The target was a nitrogen fixation protein from a Rhodocyclaceae bacterium.

Target sequence: MTRVAIATQGFSQVSRHAGRAREWIVAELAGEGEAFSFVRITLAAEEILHLATEDKPHPLDGVELFVAGSAGEGFVRHMARRGAEVVLTGETDPQRVCELLSSARALPEPGFDPTRVLCRIRDLFSRH

Starting nanobody (both chains numbered sequentially): QVQLVESGGGLVQAGGSLRLSCAASGITISDYAMGWYRQAPGKERELVAGIGPFYGSTYYADSVKGRFTISRDNAKNTVYLQMNSLKPEDTAVYYCAAKKRAFGGYFYWGQGTQVTVSS

Computed backbone of the complex, before any changes:
Amino acid sequence: MTRVAIATQGFSQVSRHAGRAREWIVAELAGEGEAFSFVRITLAAEEILHLATEDKPHPLDGVELFVAGSAGEGFVRHMARRGAEVVLTGETDPQRVCELLSSARALPEPGFDPTRVLCRIRDLFSRH
Amino acid sequence: QVQLVESGGGLVQAGGSLRLSCAASGITISDYAMGWYRQAPGKERELVAGIGPFYGSTYYADSVKGRFTISRDNAKNTVYLQMNSLKPEDTAVYYCAAKKRAFGGYFYWGQGTQVTVSS
Repeated sequence: MTRVAIATQGFSQVSRHAGRAREWIVAELAGEGEAFSFVRITLAAEEILHLATEDKPHPLDGVELFVAGSAGEGFVRHMARRGAEVVLTGETDPQRVCELLSSARALPEPGFDPTRVLCRIRDLFSRH
Repeated sequence: QVQLVESGGGLVQAGGSLRLSCAASGITISDYAMGWYRQAPGKERELVAGIGPFYGSTYYADSVKGRFTISRDNAKNTVYLQMNSLKPEDTAVYYCAAKKRAFGGYFYWGQGTQVTVSS
């Protein structure tokens, strides 16, 4: 069984803000082609992953993989330090994310973000 | 019993290369987030590089990006750290680590291997 946490907004859409997300779907994936189950977890404001510490019990204990539409480098670094993998996807339906993961299929890549493209273009011209 | 055994450390001149190995037993590395940490005397242990179990996503500390490469060989149950363009500030004891869960769970640590980079 693999425990996956999907950052959501309203439990109906994958969130683009993993570190500050409060509404999570936690899925238990039994293996390729198997049924999955999930629960909805709402974090308190002080429990968002941006603020989480290792020395306290956390509602997302036991999660091995985090899924979001977007995440900052600081969030990815924090999860890496805790031994968790983070995956970004353009898929907006959390149930579809679970279905793709349970069938060992690749998640859609994140959608186009013109703000990120413009920042990269500026970086190429101003920092090198 | 879980055991992580590092090897490949040593003395090398600045600009040189080393390849560290971490042979694991008692766990299957493809089930774990594997990482390399380092600790210089008087400093805190810091994560240098990590590799995730599901998609093989990698992480590198800013100080080593472009110079170090983490990889794994699941058939040999071994994780590697290729260290190129070494600098004196890379001098530290390097530890292999394994962890399965972001919150809760247990880190498994190796004994460490010394890397010394002379100018």

The structures and binding effects described here, however plausible, were computed rather than measured.

The first candidate carried Phe103Leu in the binder's CDR3. Phe103 had lain against target Leu49, Ala52, His58, Leu60, Asp61, Phe66 and Arg82, with a backbone hydrogen bond to Gly62. In models of the complex, the variant bound more favorably than the starting design, and it became the parent sequence. Leucine retained only the Arg82 contact. Elsewhere, binder Ser57 gained a hydrogen bond to the backbone of target Val86, while binder Tyr37, Tyr55 and Lys100 lost contacts. This sparser interface did not readily explain the gain.

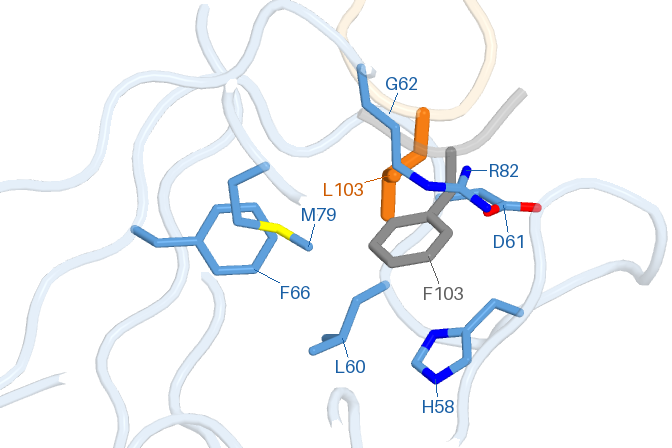
Phe103Leu, with the old side chain gray, the new one orange, and target residues, including Leu60, Phe66 and Arg82, blue. Each close-up shows one of several predicted models, with close polar atoms joined by dashes; the text counts only contacts that most of the models share.

Gly52Ser+Phe54Met+Ser57Thr altered CDR2. Gly52 had grazed target Glu85, Phe54 had touched target Thr2, Glu64, Leu65 and Glu85, and Ser57 had hydrogen-bonded to target Glu85 and Val86. The variant was predicted to bind far worse and was dropped. No reliable binding arrangement emerged. Crowding around Glu85 was a possible cause, but the three changes could not be separated.

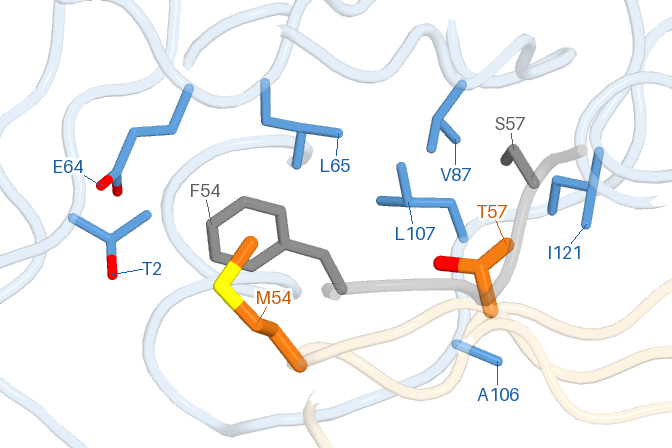
Phe54Met and Ser57Thr, with target Thr2, Glu64, Leu65 and Val87.

Phe54Val+Tyr55Phe replaced the same phenylalanine along with Tyr55, which had rested on target Leu65, Val87, Leu101 and Leu107. As modelled, this mutant looked like an improvement, and it became the parent sequence. Val54 packed only against target Leu65, while Phe55 kept the tyrosine's partners and added target Arg105 and Ala106. Both retained their backbone hydrogen bonds to target Glu85, and binder Tyr37 and Ala102 regained bonds to the target backbone. A smaller neighbor may have let the ring settle into this largely nonpolar patch.

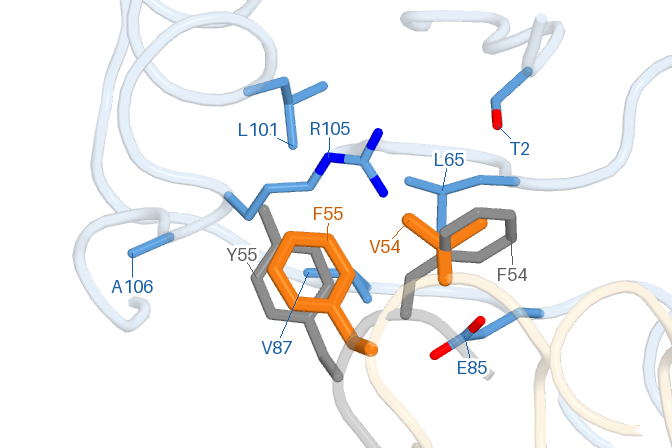
Phe54Val+Tyr55Phe, with target Leu65, Glu85, Val87, Leu101, Arg105 and Ala106.

Tyr59Phe removed the hydroxyl from a CDR2 ring that had leaned on Arg77 and Ala80 in a target helix. In the computed complex, the variant bound about as favorably as the parent sequence, which was retained. Phenylalanine preserved both contacts and also reached target Val76, suggesting that the hydroxyl contributed little.

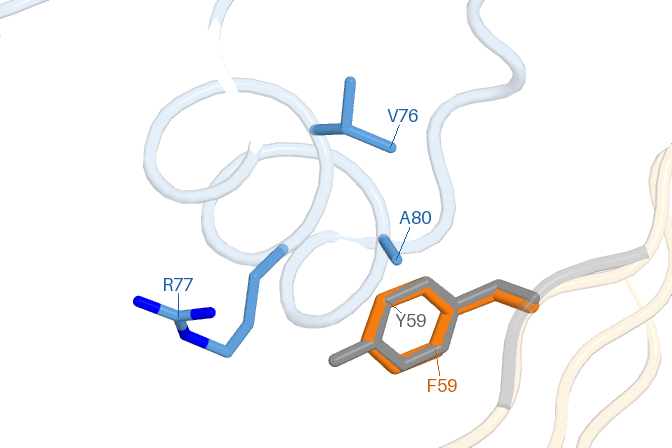
Tyr59Phe, with target Val76, Arg77 and Ala80.

The next candidate was Phe55Asn+Tyr59His+Arg101Ser. Phe55 had covered the patch around target Val87, Tyr59 had met the helix, and Arg101 in CDR3 had touched target Gly62. The variant was expected to bind far worse and was set aside. It could not be placed on the target with confidence. Exchanging two packing rings for more polar groups probably cost nonpolar contact, although no single change could be blamed.

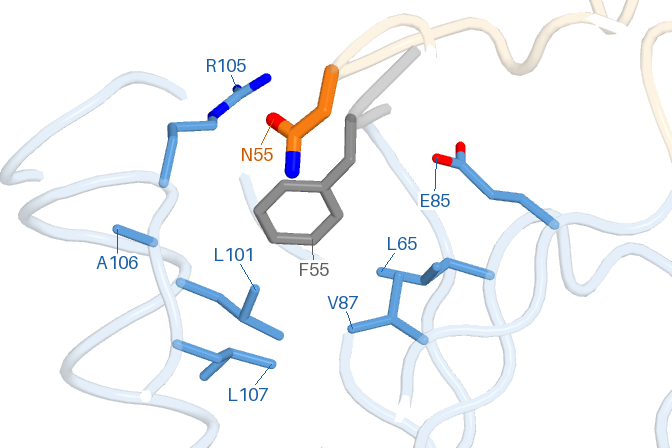
Phe55Asn laid onto the parent's pose, with target Leu65, Val87, Leu101 and Leu107.

Pro53Arg+Ala102Gly involved both loops. Pro53 had contacted target Glu85, while Ala102 had sat against target Gly83 and Ala84 and shared a backbone hydrogen bond with target Val63. The prediction looked like a draw, so the parent sequence stood. Arg53 formed a salt bridge with target Glu64 and hydrogen bonds to target Thr2 and Glu85. Gly102 made little contact, and the Val63 bond passed to binder Leu103. Gains and losses may have cancelled, or both may have been small.

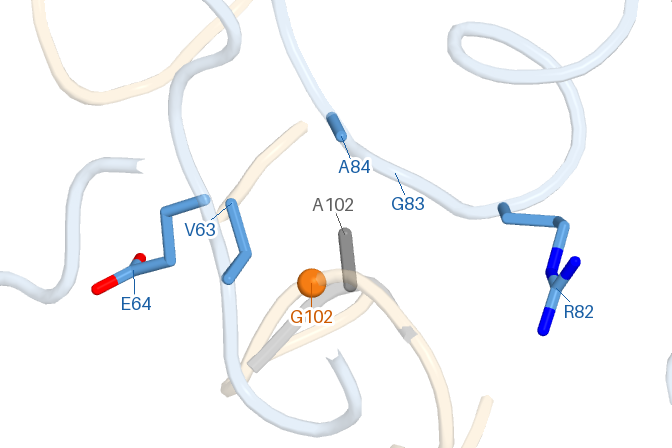
Ala102Gly, with target Val63, Glu64, Arg82, Gly83 and Ala84.

Gly52Pro changed only the CDR2 glycine that had brushed target Glu85. In the calculations, the variant bound far less favorably than the parent sequence and was discarded. There was no dependable complex to inspect. Proline adds bulk, restricts the backbone and removes an amide hydrogen, any of which might have disturbed the loop that held Glu85. A residue with almost no contact could thus still matter.

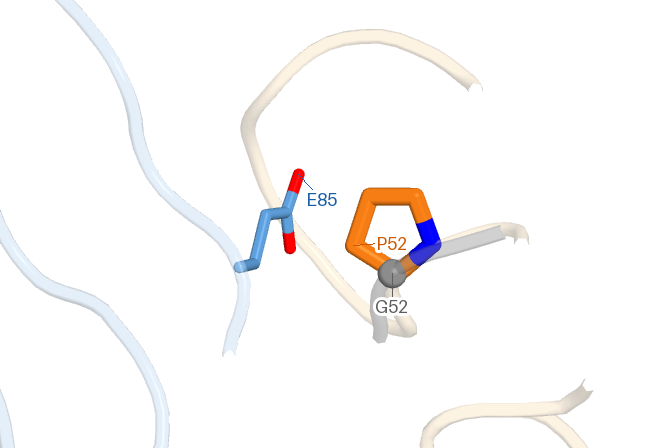
Gly52Pro laid onto the parent's pose, with target Glu85.

Asp31Arg+Lys99Asp+Arg101Tyr reversed two charges and removed another. Asp31 in CDR1 had scarcely reached target Glu64, Lys99 had packed against target Arg82 and hydrogen-bonded to its backbone, and Arg101 had touched target Gly62. Predicted binding was far worse, and the changes were not kept. The model found no convincing placement. A more negative CDR3 may have been ill suited to a surface bearing target Asp61 and Glu64.

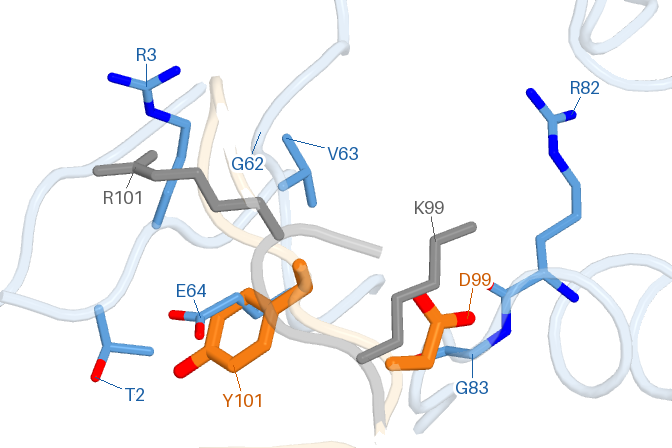
Lys99Asp and Arg101Tyr laid onto the parent's pose, with target Gly62, Glu64 and Arg82.

Tyr59Glu substituted an acid for the ring beside target Arg77 and Ala80. This mutant looked like a large step backward in predicted binding and was dropped. Although glutamate could in principle have paired with the arginine, no trustworthy arrangement appeared. The site seemed to favor a broad packing surface over a carboxylate, which is costly to strip of water.

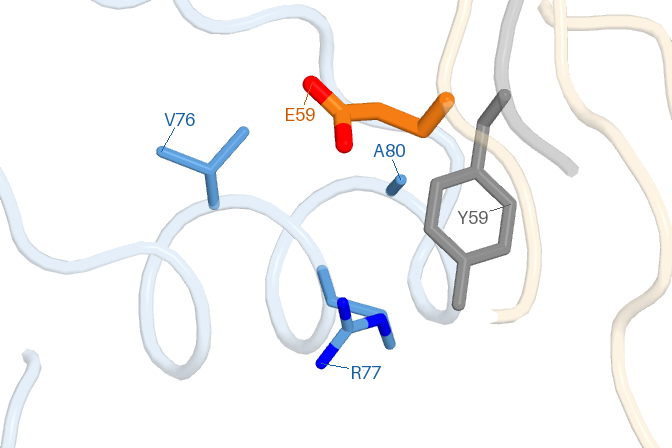
Tyr59Glu, with target Val76, Arg77 and Ala80.

Tyr59Ser put a small, neutral side chain at the same helix contact. In the modelled complex, it bound less favorably than the parent sequence, and tyrosine stayed. Serine hardly reached target Arg77 and Ala80, and a new salt bridge from binder Asp62 to Arg77 apparently failed to compensate. Together, the single changes at position 59 implied that losing the ring was harmful and that replacing it with a negative charge was more so.

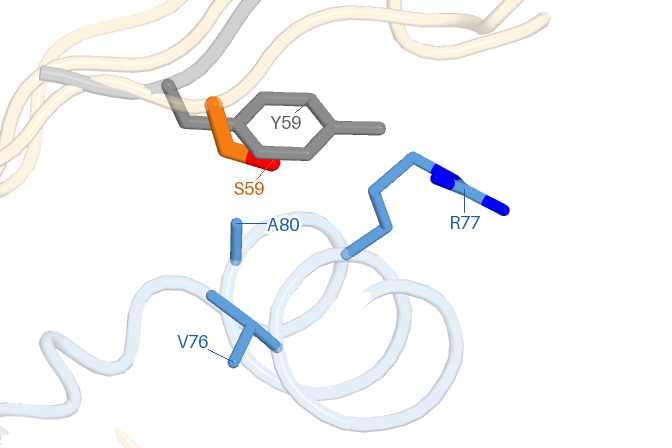
Tyr59Ser, with target Val76, Arg77 and Ala80.

Phe55Tyr restored the hydroxyl to the ring lying among target Leu65, Val87, Leu101 and Arg105 through Leu107. The variant was predicted to bind about as well, and the parent sequence was kept. Tyrosine gave up target Leu65 and Arg105 but hydrogen-bonded to the backbone of Leu107. Either ring therefore appeared to serve, which suggested that the earlier gain from Phe54Val+Tyr55Phe owed more to the valine.

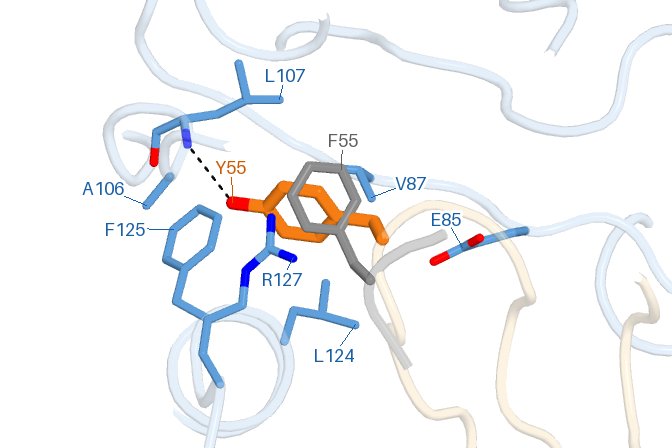
Phe55Tyr, with target Glu85, Val87, Ala106 and Leu107.

Lys99Asn+Arg101Gly+Ala102Gly trimmed three CDR3 side chains. Lys99 had engaged target Arg82, Arg101 had met target Gly62, and Ala102 had contacted target Val63, Gly83 and Ala84. By prediction, the mutant looked like a step forward, and it became the parent sequence. Asn99 lay against target Gly83, and the glycines made only glancing contact. Their neighbors did more: binder Lys100 formed a salt bridge with target Glu64, Leu103 gained a backbone hydrogen bond to target Val63, and Phe107 met target Arg82. A slimmer, more flexible loop may have allowed this fit, but the credit belonged to the set.

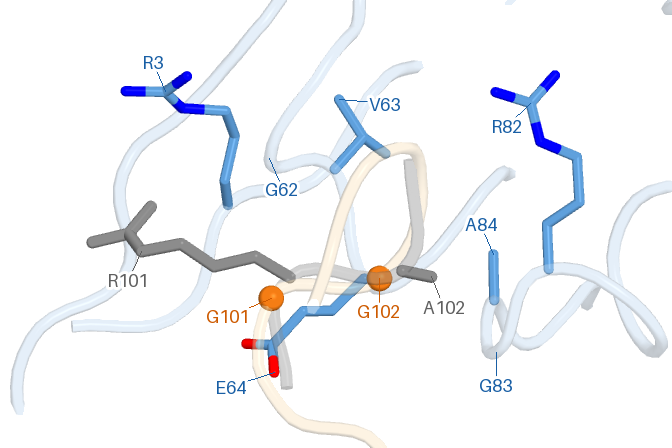
Arg101Gly and Ala102Gly, with target Gly62, Val63, Glu64, Arg82 and Gly83.

Gly52Ser+Leu103Phe came next. Gly52 had still only skimmed target Glu85, whereas Leu103 had by now settled among target Leu60, Asp61, Phe66, Met79 and Arg82, with backbone bonds to Gly62 and Val63. In the calculations, the variant bound far less favorably than the parent sequence and was rejected. Its position on the target was uncertain. Every candidate that replaced Gly52 had fared this way, casting suspicion on the serine without isolating it.

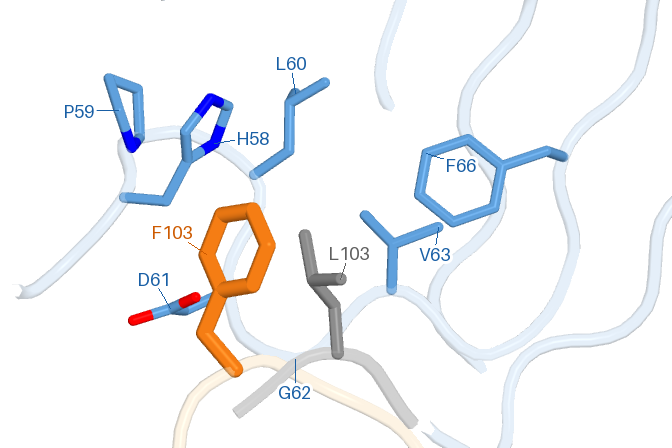
Leu103Phe laid onto the parent's pose, with target His58, Leu60, Asp61 and Phe66.

Ser57Asn+Leu103Phe+Phe107Asp changed that same leucine, the serine bonded to target Glu85, and the ring resting on target Arg82. The variant was predicted to bind worse and was not adopted. Asn57 and Phe103 kept their predecessors' contacts and added others, but Asp107 found no stable partner. Binder Lys100 lost its salt bridge, and Phe55 lost target Ala106 and Leu107. These losses plausibly outweighed the additions.

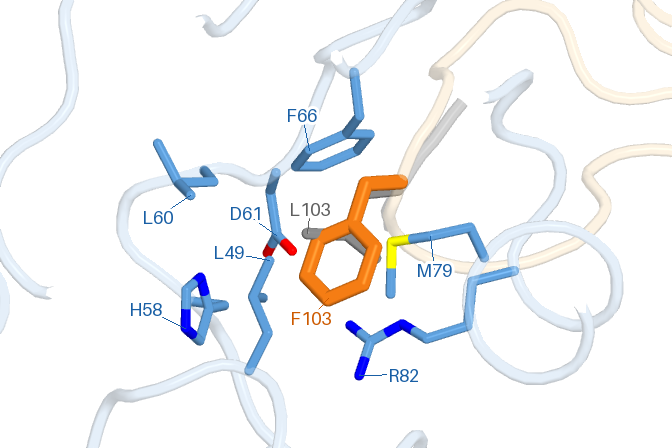
Leu103Phe, with target Leu49, His58, Leu60, Phe66, Met79 and Arg82.

Phe55Lys+Leu103Phe+Gly104Gln replaced the ring on the target's Val87 patch, the leucine beside target Phe66, and a glycine that had lightly touched target Asp61 and Arg82. As modelled, the mutant looked like a major setback, and the parent sequence remained. The binder shifted, with Lys55 contacting only target Glu85, Phe103 moving to target Glu54, Arg81 and Arg82, and Gln104 reaching target Glu54, Lys56 and Pro57. The likely cost was the vacating of both nonpolar sites, perhaps prompted by placing a charge at one of them.

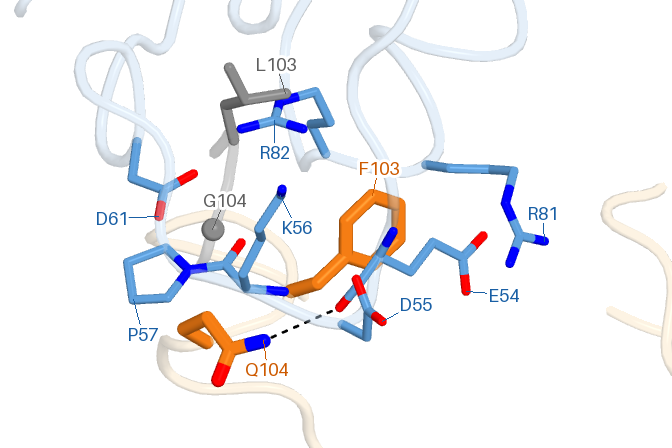
Leu103Phe and Gly104Gln, with the parent laid onto the variant's pose beside target Glu54, Lys56, Pro57, Arg81 and Arg82.

The best design carried Phe54Val+Tyr55Phe+Lys99Asn+Arg101Gly+Ala102Gly+Phe103Leu. It was predicted to bind far better than the starting nanobody, through a confidently modelled interface.

Final sequence: QVQLVESGGGLVQAGGSLRLSCAASGITISDYAMGWYRQAPGKERELVAGIGPVFGSTYYADSVKGRFTISRDNAKNTVYLQMNSLKPEDTAVYYCAANKGGLGGYFYWGQGTQVTVSS

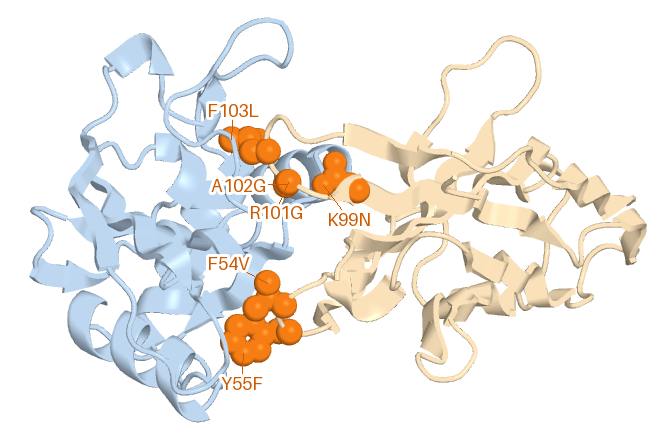
The final complex, with the target pale blue, the binder pale orange, and side chains that differ from the start as orange spheres.

In the binder's CDR2, the predictions favored glycine at 52, a compact valine at 54, and phenylalanine or tyrosine at 55 over target Val87, Leu101 and Leu107, with the backbone of residues 54 to 57 hydrogen-bonded to target Glu85. Either ring also suited position 59 against target Arg77 and Ala80, while framework Tyr37 and Leu47 held the same helix. In CDR3, they favored leucine at 103 near target Leu60, Phe66 and Met79, and the combination of Asn99, Gly101 and Gly102, which accompanied Lys100 pairing with target Glu64 and Phe107 covering target Arg82. They disfavored proline at 52 and serine or glutamate at 59. Less certainly, because these came only in combinations, they also argued against serine at 52, asparagine or lysine at 55, and aspartate at 99 or 107.